Target, the MAGE domain of human melanoma-associated antigen B18: LNKKVVSLVHFLLQKYETKEPITKGDMIKFVIRKDKCHFNEILKRASEHMELALGVDLKEVDPIRHYYAFFSKLDLTYDETTSDEEKIPKTGLLMIALGVIFLNGNRAPEEAVWEIMNMMGVYADRKHFLYGDPRKVMTKDLVQLKYLEYQQVPNSDPPRYEFLWGPRAHAETSKMKVLEFVAKIHDTVPSAFPSCYEEA

Starting design, a 71-residue minibinder: SLRQELLDDVDELVELVDKNVGSEEKKEEMRELAKETKEKIRKSKTPKAQEHNFRAFYIEVVEAILSNAKQ

Here is the predicted structure of the unmutated complex.
């Protein structure tokens, strides 16, 4: 079953990269095969893996023909020269950052955000094959797009910096949607985070 | 070469899993997946196929770490 989840991630990633149609029939025929009675579980698990790394949702868009499509959780349309490869990974980092910020009481020390990123092999001073230049993405690109705020902690000496949600994050997502994302990571429900749940 | 860089990067990701994942069962699953991934990368003839196999592995690494991480 776990091997079928990994295989379905391969299949979905290829479809995502090539922008080809995705159908239940093809997922069963080429990947799931004999385990078709577990289709919903395997698809749910594979979709969650894609969501964590790439910040995309897989949704059934035609329930009669069982066609599926990917939707970005946030539309990082910045300018027409930016490739999809550059935009797509930034959504994944942004969703994780928004979650860390919310869990830290809506202001997260820069160090707290990098601690989580470093666990994923994302380092501020090192290029990443998927995410590019993480320091630039987190402290420049996402700030310029108004998804994040990056500012000196008031009265800090020596200067320390913190991340907050920017106005575009408030406009395009919500604390409840971000908490739902975090809850999926922990295989739980939003109410398992009582303080955040009440605020959301 | 790209192939050799990606093979080395798979090994780095395994070290990251070993450091951040608590479950011995999950660590063993990821080591087996890494071995399979390296075989696929070695057999892939194009950079696109090599990168595809690596990206698919990275997606599983992110899931493994974040699902066992402190939040």
């Amino acid at each position: 079953l776990n091997k079928k989840v990994v295989s379905l991630v391969h299949f979905l990633l290829q479809k995502y990269e090539t922008k080809e149609p995705i159908t239940k029939g093809d997922m069963i025929k080429f990947v799931i095969r004999k385990d078709k009675c577990h289709f919903n579980e395997i698809l749910k698990r594979a979709s969650e893996h894609m969501e964590l790394a790439l910040g995309v949702d897989l949704k059934e868009v035609d329930p009669i023909r069982h066609y599926y499509a990917f939707f970005s959780k946030l539309d990082l349309t910045y300018d027409e020269t930016t490739s999809d490869e550059e935009k797509i990974p930034k959504t994944g980092l942004l969703m994780i950052a928004l979650g860390v910020i919310f869990l830290n009481g809506n202001r997260a020390p820069e160090e707290a955000v990098w601690e989580i990123m470093n666990m994923m092999g994302v380092y501020a001073d090192r290029k990443h094959f998927l995410y590019g230049d993480p320091r630039k993405v987190m402290t420049k690109d996402l700030v310029q797009l108004k998804y994040l705020e990056y500012q000196q902690v008031p009265n800090s000496d020596p200067p320390r910096y913190e991340f907050l949600w920017g106005p575009r994050a408030h406009a395009e997502t919500s604390k409840m949607k971000v908490l739902e994302f975090v809850a999926k990571i922990h295989d739980t429900v939003p109410s398992a985070f009582p303080s955040c749940y009440e605020e959301a | 070469s790209l192939r050799q860089e990606l093979l080395d990067d798979v090994d780095e990701l395994v070290e990251l899993v070993d450091k951040n994942v608590g479950s011995e069962e999950k660590k063993e699953e990821m080591r087996e997946l890494a071995k399979e991934t390296k075989e696929k990368i070695r057999k892939s003839k194009t950079p696109k196929a090599q990168e595809h196999n690596f990206r698919a592995f990275y997606i599983e690494v992110v899931e493994a770490i974040l699902s066992n991480a402190k939040q």

The site was a largely helical, nonpolar surface formed by target V6, V9, L13, L52, A53, M119 and M120, with polar H10, E17 and H49 alongside and a ring-rich loop from H128 to Y131. The binder laid its third helix across it, with smaller contributions from the other two. Every structure and binding effect described here was computed, not measured.

## Mutant 1

With F to Y at position 54, Y to F at 58 and E to N at 63 included, the binder was predicted to track the start closely. Removing the hydroxyl at 58 cost hydrogen bonds to target M120 and H128, but the ring stayed against the loop. Binder Y54 still met target F129, and N63 hydrogen-bonded to target H49. The start remained the working design.

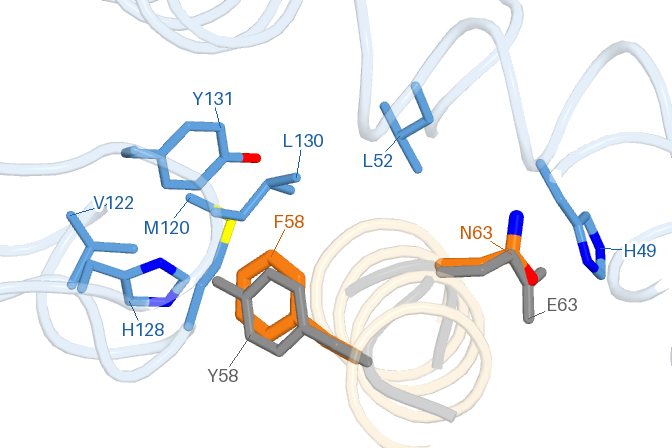
Y to F at 58 and E to N at 63 near target H49 and H128, with old side chains gray, new ones orange and target residues blue. Here and below, any dashes link polar atoms that lie close in one sampled model; the text follows the consensus of the predictions, so the two can differ.

## Mutant 2

Per the model, H to L at position 52, A to N at 56 and Y to G at 58 probably lowered affinity sharply. The binder could no longer be placed reliably. The original residues had engaged both sides of the site, around target H10 and the loop, so either disruption may have mattered.

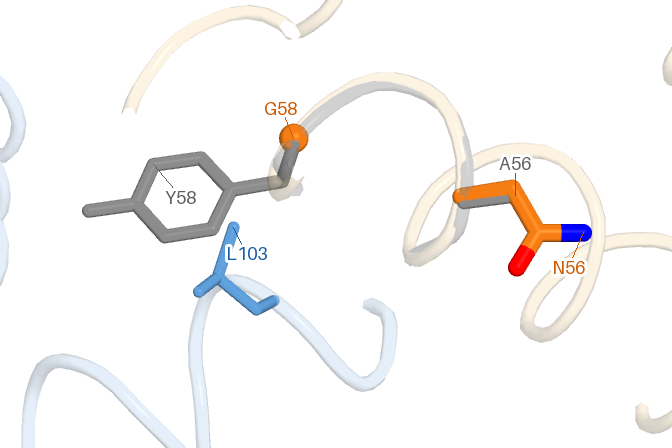
Y to G at 58 and A to N at 56, with target L103 and the old binder overlaid on the new pose.

## Mutant 3

With E to R at position 51, E to L at 60 and V to I at 62 in place, the modelled binder appeared to outbind the working design. R51 formed a new salt bridge with target E85. L60 traded a hydrogen bond to target H49 for contact with V9, plausibly suiting that nonpolar patch better than a carboxylate. I62 shifted from target L52 and A53 to M120. All three substitutions were carried forward.

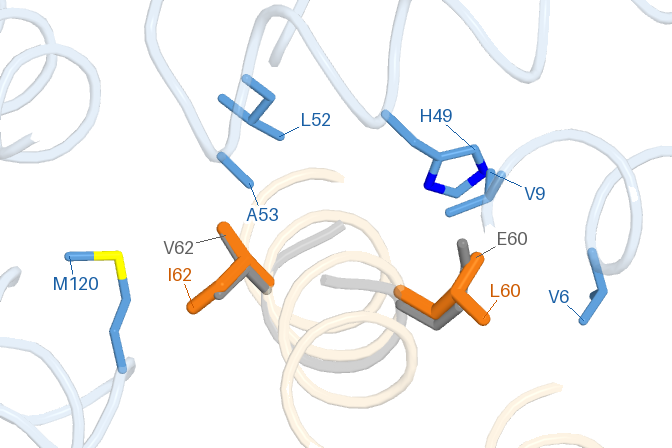
E to L at 60 and V to I at 62 among target V6, V9, H49 and M120.

## Mutant 4

When N to Y at position 20 was made, predicted binding was comparable. This first-helix residue touched target M119 either way, so the ring found no additional partner. Binder E12 lost its salt bridge to target R126, and N20 stayed.

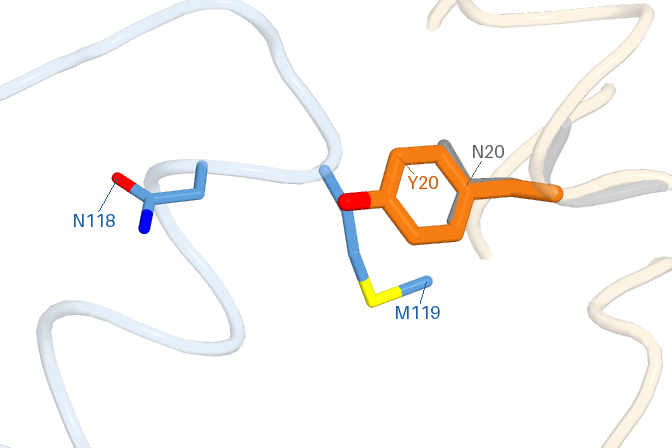
N to Y at 20 beside target N118 and M119.

## Mutant 5

My reading of the prediction was that Y to K at position 58 greatly weakened binding. The tyrosine had rested against target H128, F129 and L130 and hydrogen-bonded to the M120 backbone. No dependable pose emerged with lysine, whose flexible, charged chain was probably a poor replacement for a ring there.

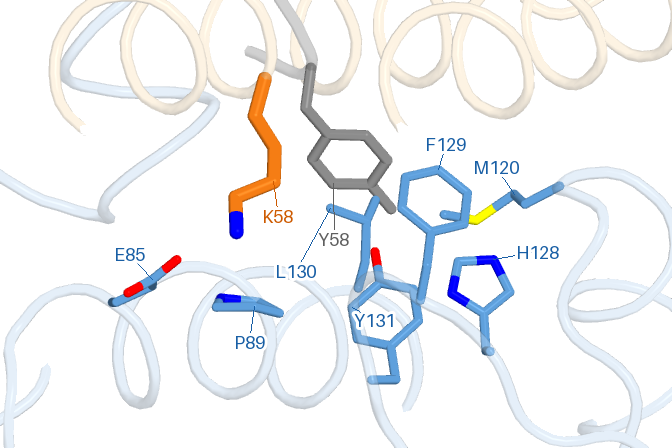
Y to K at 58 with target M120, H128, F129 and L130.

## Mutant 6

As long as F to W at position 54, I to V at 62 and E to F at 63 were included, the binder was expected to outbind the working design. The larger W54 reached target L130 as well as F129, and V62 regained target L52. F63 added target E48 to its contacts with H49 and L52, perhaps also relieving repulsion between glutamates. The three were adopted together, their separate contributions unknown.

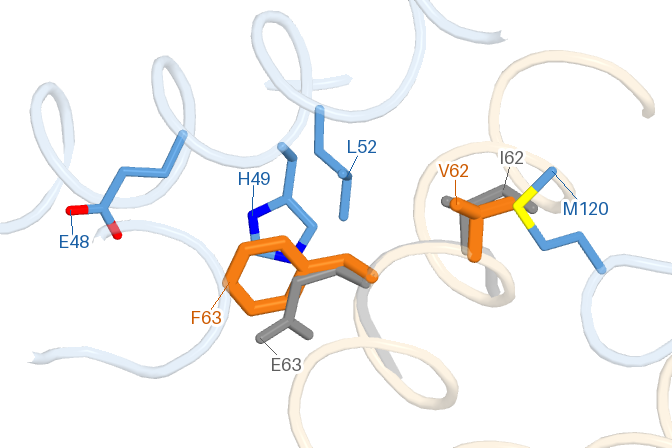
E to F at 63 and I to V at 62 near target E48, H49, L52 and M120.

## Mutant 7

According to the model, I to F at position 59, L to K at 66 and Q to N at 71 probably reduced affinity severely. No trustworthy complex resulted. Binder I59 had nestled among target V9, L13, H49 and A53, where a ring might not fit. L66 had met target L52, I96 and M120, likely unwelcoming neighbours for a charge. Q71 had touched only target H186.

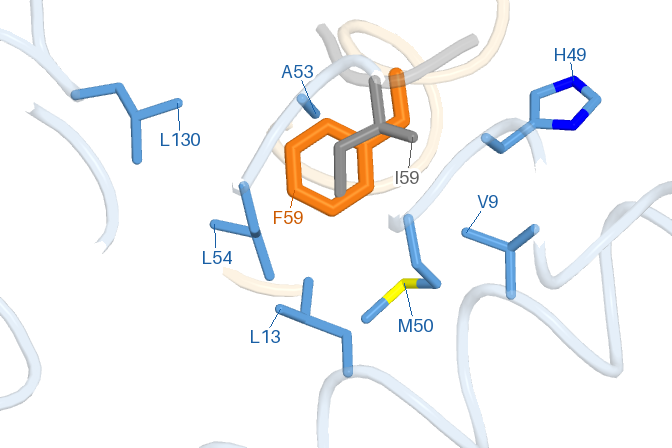
I to F at 59 among target V9, L13, H49 and A53.

## Mutant 8

Carrying W to Y at position 54, V to I at 62 and F to Q at 63, the binder appeared to match the working design in predicted affinity. Y54 preserved both loop contacts, I62 lost target L52, and Q63 exchanged contact with target E48 for a hydrogen bond to H49. None was kept.

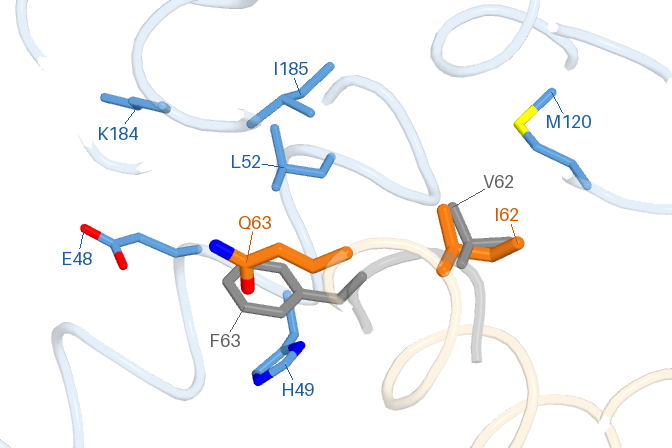
F to Q at 63 and V to I at 62 near target E48, H49, L52 and M120.

## Mutant 9

Once Q to M at position 71 was made, binding was predicted to be better. The binder's terminal residue kept target H186 and added V182, suggesting that a flexible nonpolar chain suited this edge better than an amide. Binder A69 also gained contact with target M119. M71 joined the working design.

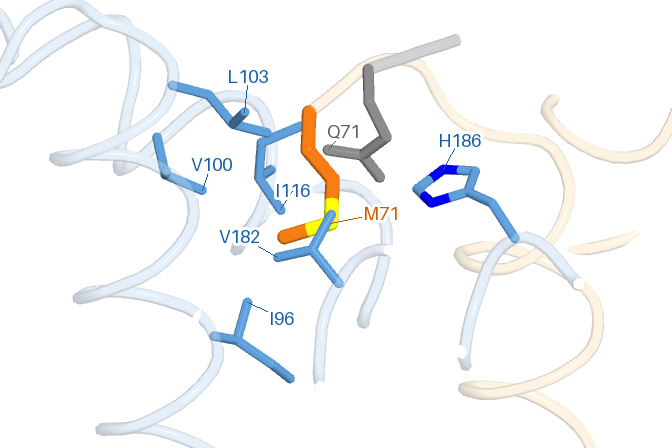
Q to M at 71 with target V182 and H186.

## Mutant 10

My guess from the model was that V to F at position 61, F to K at 63 and M to Q at 71 left binding about unchanged. F61 newly reached target M120, K63 formed salt bridges with target E48 and D187, and Q71 hydrogen-bonded to target H186. These gains may have offset losing the methionine. The working design stood.

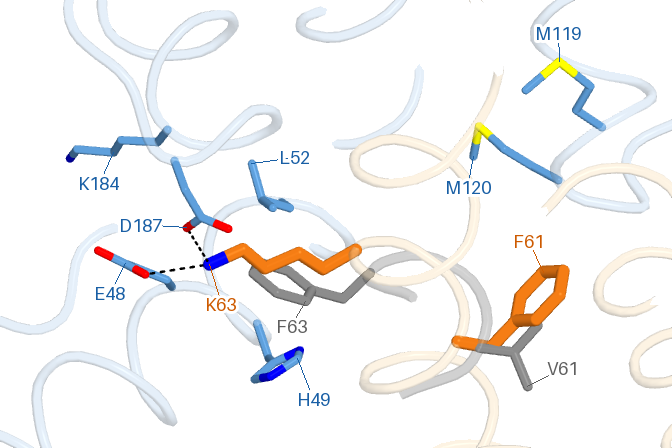
F to K at 63 and V to F at 61 near target E48, M120 and D187.

## Mutant 11

With only F to Q at position 63 included, the binder was predicted to stay level with the working design. Glutamine kept target L52 and gave up E48 and H49 for a hydrogen bond to the target K184 backbone. The ring thus seemed dispensable, though F63 was retained.

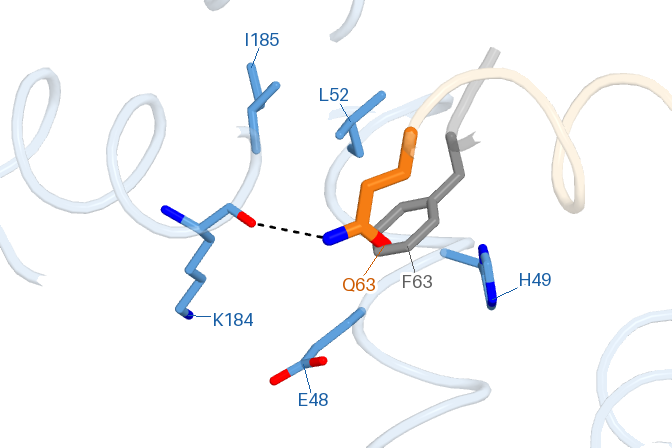
F to Q at 63 beside target L52 and K184.

## Mutant 12

Per the model, N to A at position 20, R to M at 55 and F to Y at 63 probably did little to affinity. M55 gave up the salt bridge to target E17 but lay against target L13, L54 and L130, possibly an even trade. A20 nearly lost target M119, while Y63 hydrogen-bonded to target E48. The set was not adopted.

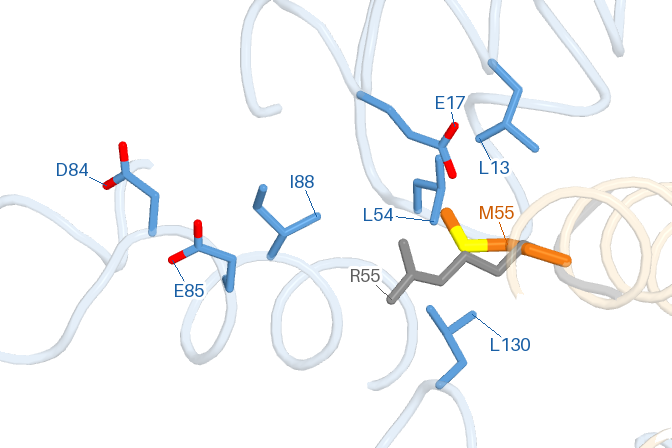
R to M at 55 among target L13, E17, L54 and L130.

## Mutant 13

With F to H at position 63 in place, computed binding appeared to match the working design. Histidine kept target H49 and L52 and hydrogen-bonded to target D187 and the I185 backbone. The extra polar bonds brought no evident advantage, and F63 stayed.

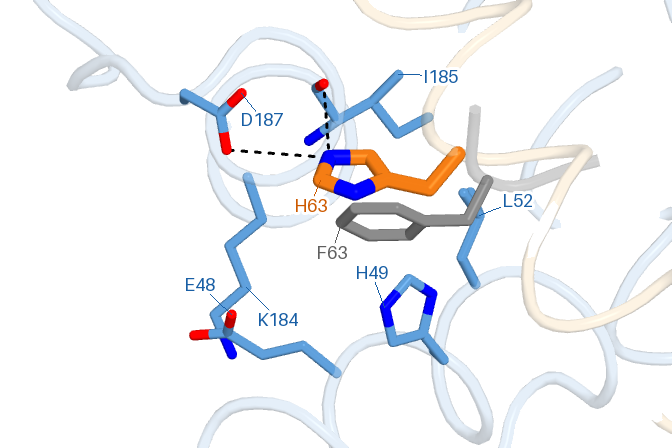
F to H at 63 near target H49, I185 and D187.

## Mutant 14

When I to W at position 65 was made, predicted binding was poorer. Tryptophan kept target M119, hydrogen-bonded to its backbone and reached M120, so its own contacts did not explain the decline. Its bulk may have shifted the helix, as binder Y58 lost its hydrogen bond to target H128.

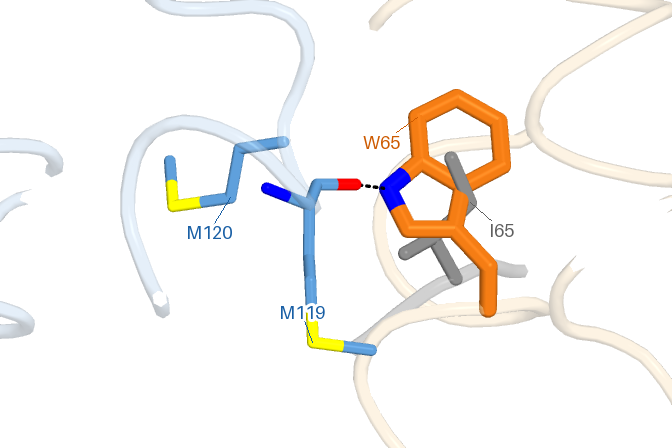
I to W at 65 beside target M119 and M120.

## Mutant 15

I took the prediction to mean that L to F at position 6, F to K at 63 and M to Q at 71 left binding much the same. Binder F6 met target F129 as leucine had. K63 paired with target D187, while Q71 only grazed target H186. Nothing was carried forward.

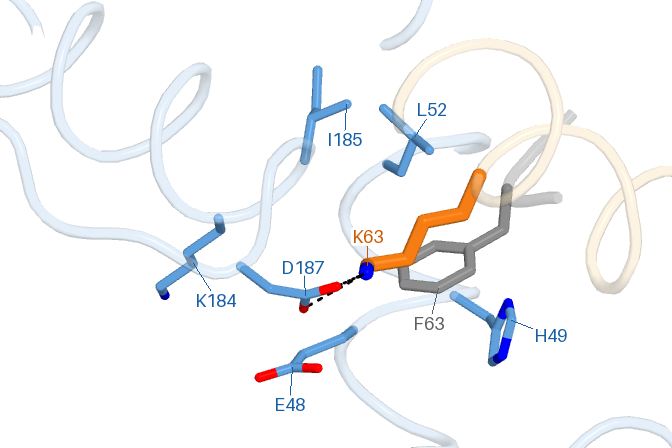
F to K at 63 with target H49, L52 and D187.

## Mutant 16

With K to S at position 40, R to N at 51 and A to Y at 69 included, the binder was expected to track the working design closely. S40 dropped a marginal contact, N51 lost the salt bridge to target E85, and Y69 added target I116. Binder L66 lost target I96 and M120. Gains and losses may have cancelled, and the working design was unchanged.

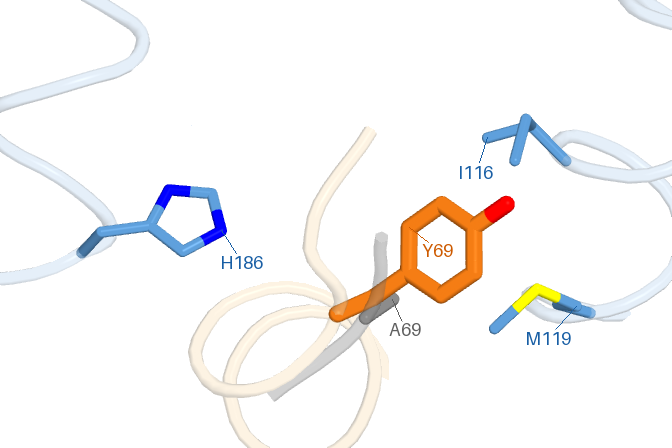
A to Y at 69 near target I116, M119 and H186.

## Mutant 17

In the model, R to E at position 51, N to L at 53 and A to F at 56 probably cut affinity steeply. E51 lost contact with target D84 and E85, which might repel it, and L53 made no lasting contact. F56 spread from target H10 onto V6 and V9. Since mutant 16 had tolerated losing the same salt bridge, crowding at 56 was a plausible but unisolated cause.

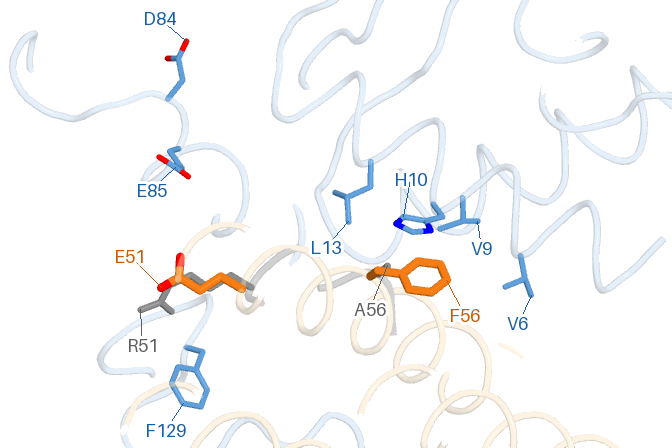
A to F at 56 and R to E at 51 with target V6, V9, H10, D84 and E85.

## Mutant 18

With R to K at position 55 in place, the modelled binder appeared to outbind the working design. Lysine preserved the salt bridge to target E17 and leaned on L130 instead of I88. It may have combined the charge pairing of arginine with some of the nonpolar contact seen for methionine. K55 was kept.

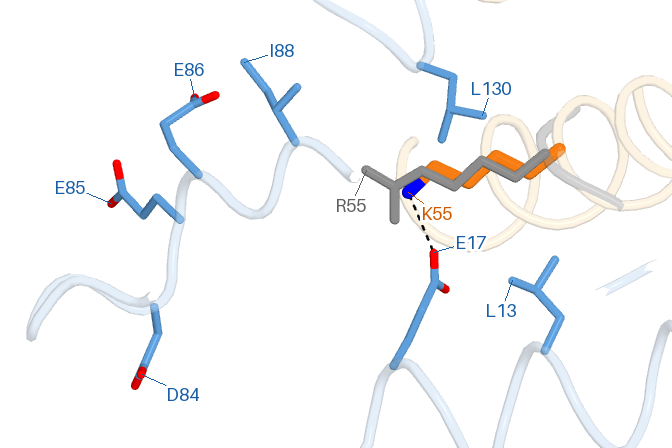
R to K at 55 among target E17, I88 and L130.

## What the target wanted

Mutant 18 was the best design overall, predicted to bind far better than the start through a confidently modelled interface: SLRQELLDDVDELVELVDKNVGSEEKKEEMRELAKETKEKIRKSKTPKAQRHNWKAFYILVVFAILSNAKM

It differed from the start by R51, W54, K55, L60, F63 and M71.

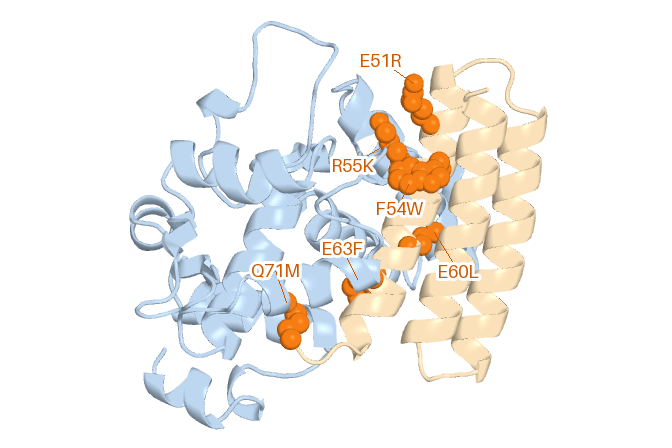
The final complex, with the target pale blue, the binder pale orange and side chains that differ from the start as orange spheres.

The predictions favored an interface carried by the binder's third helix. Its centre was aliphatic, with I59, L60, V62, I65 and L66 covering the target's nonpolar surface. Aromatic residues at binder 54 and 58 engaged the target loop, where the ring at 58 seemed to matter more than its hydroxyl, while binder H52 and the small A56 sat against target H10.

At the edges, they favored lysine at binder 55, facing target E17, and methionine at 71, beside target H186, each supported by a single substitution. Arginine at 51 complemented target E85 but seemed replaceable. Binder position 63 accepted aromatic, polar and positive side chains, and extra hydrogen bonds there earned little.

The clearest things to avoid were lysine at binder 58 and tryptophan at 65. Glycine at 58, larger residues at 56 or 59, a charge at 66 and a return to glutamate at 51 also looked risky, though each was tested only alongside other substitutions.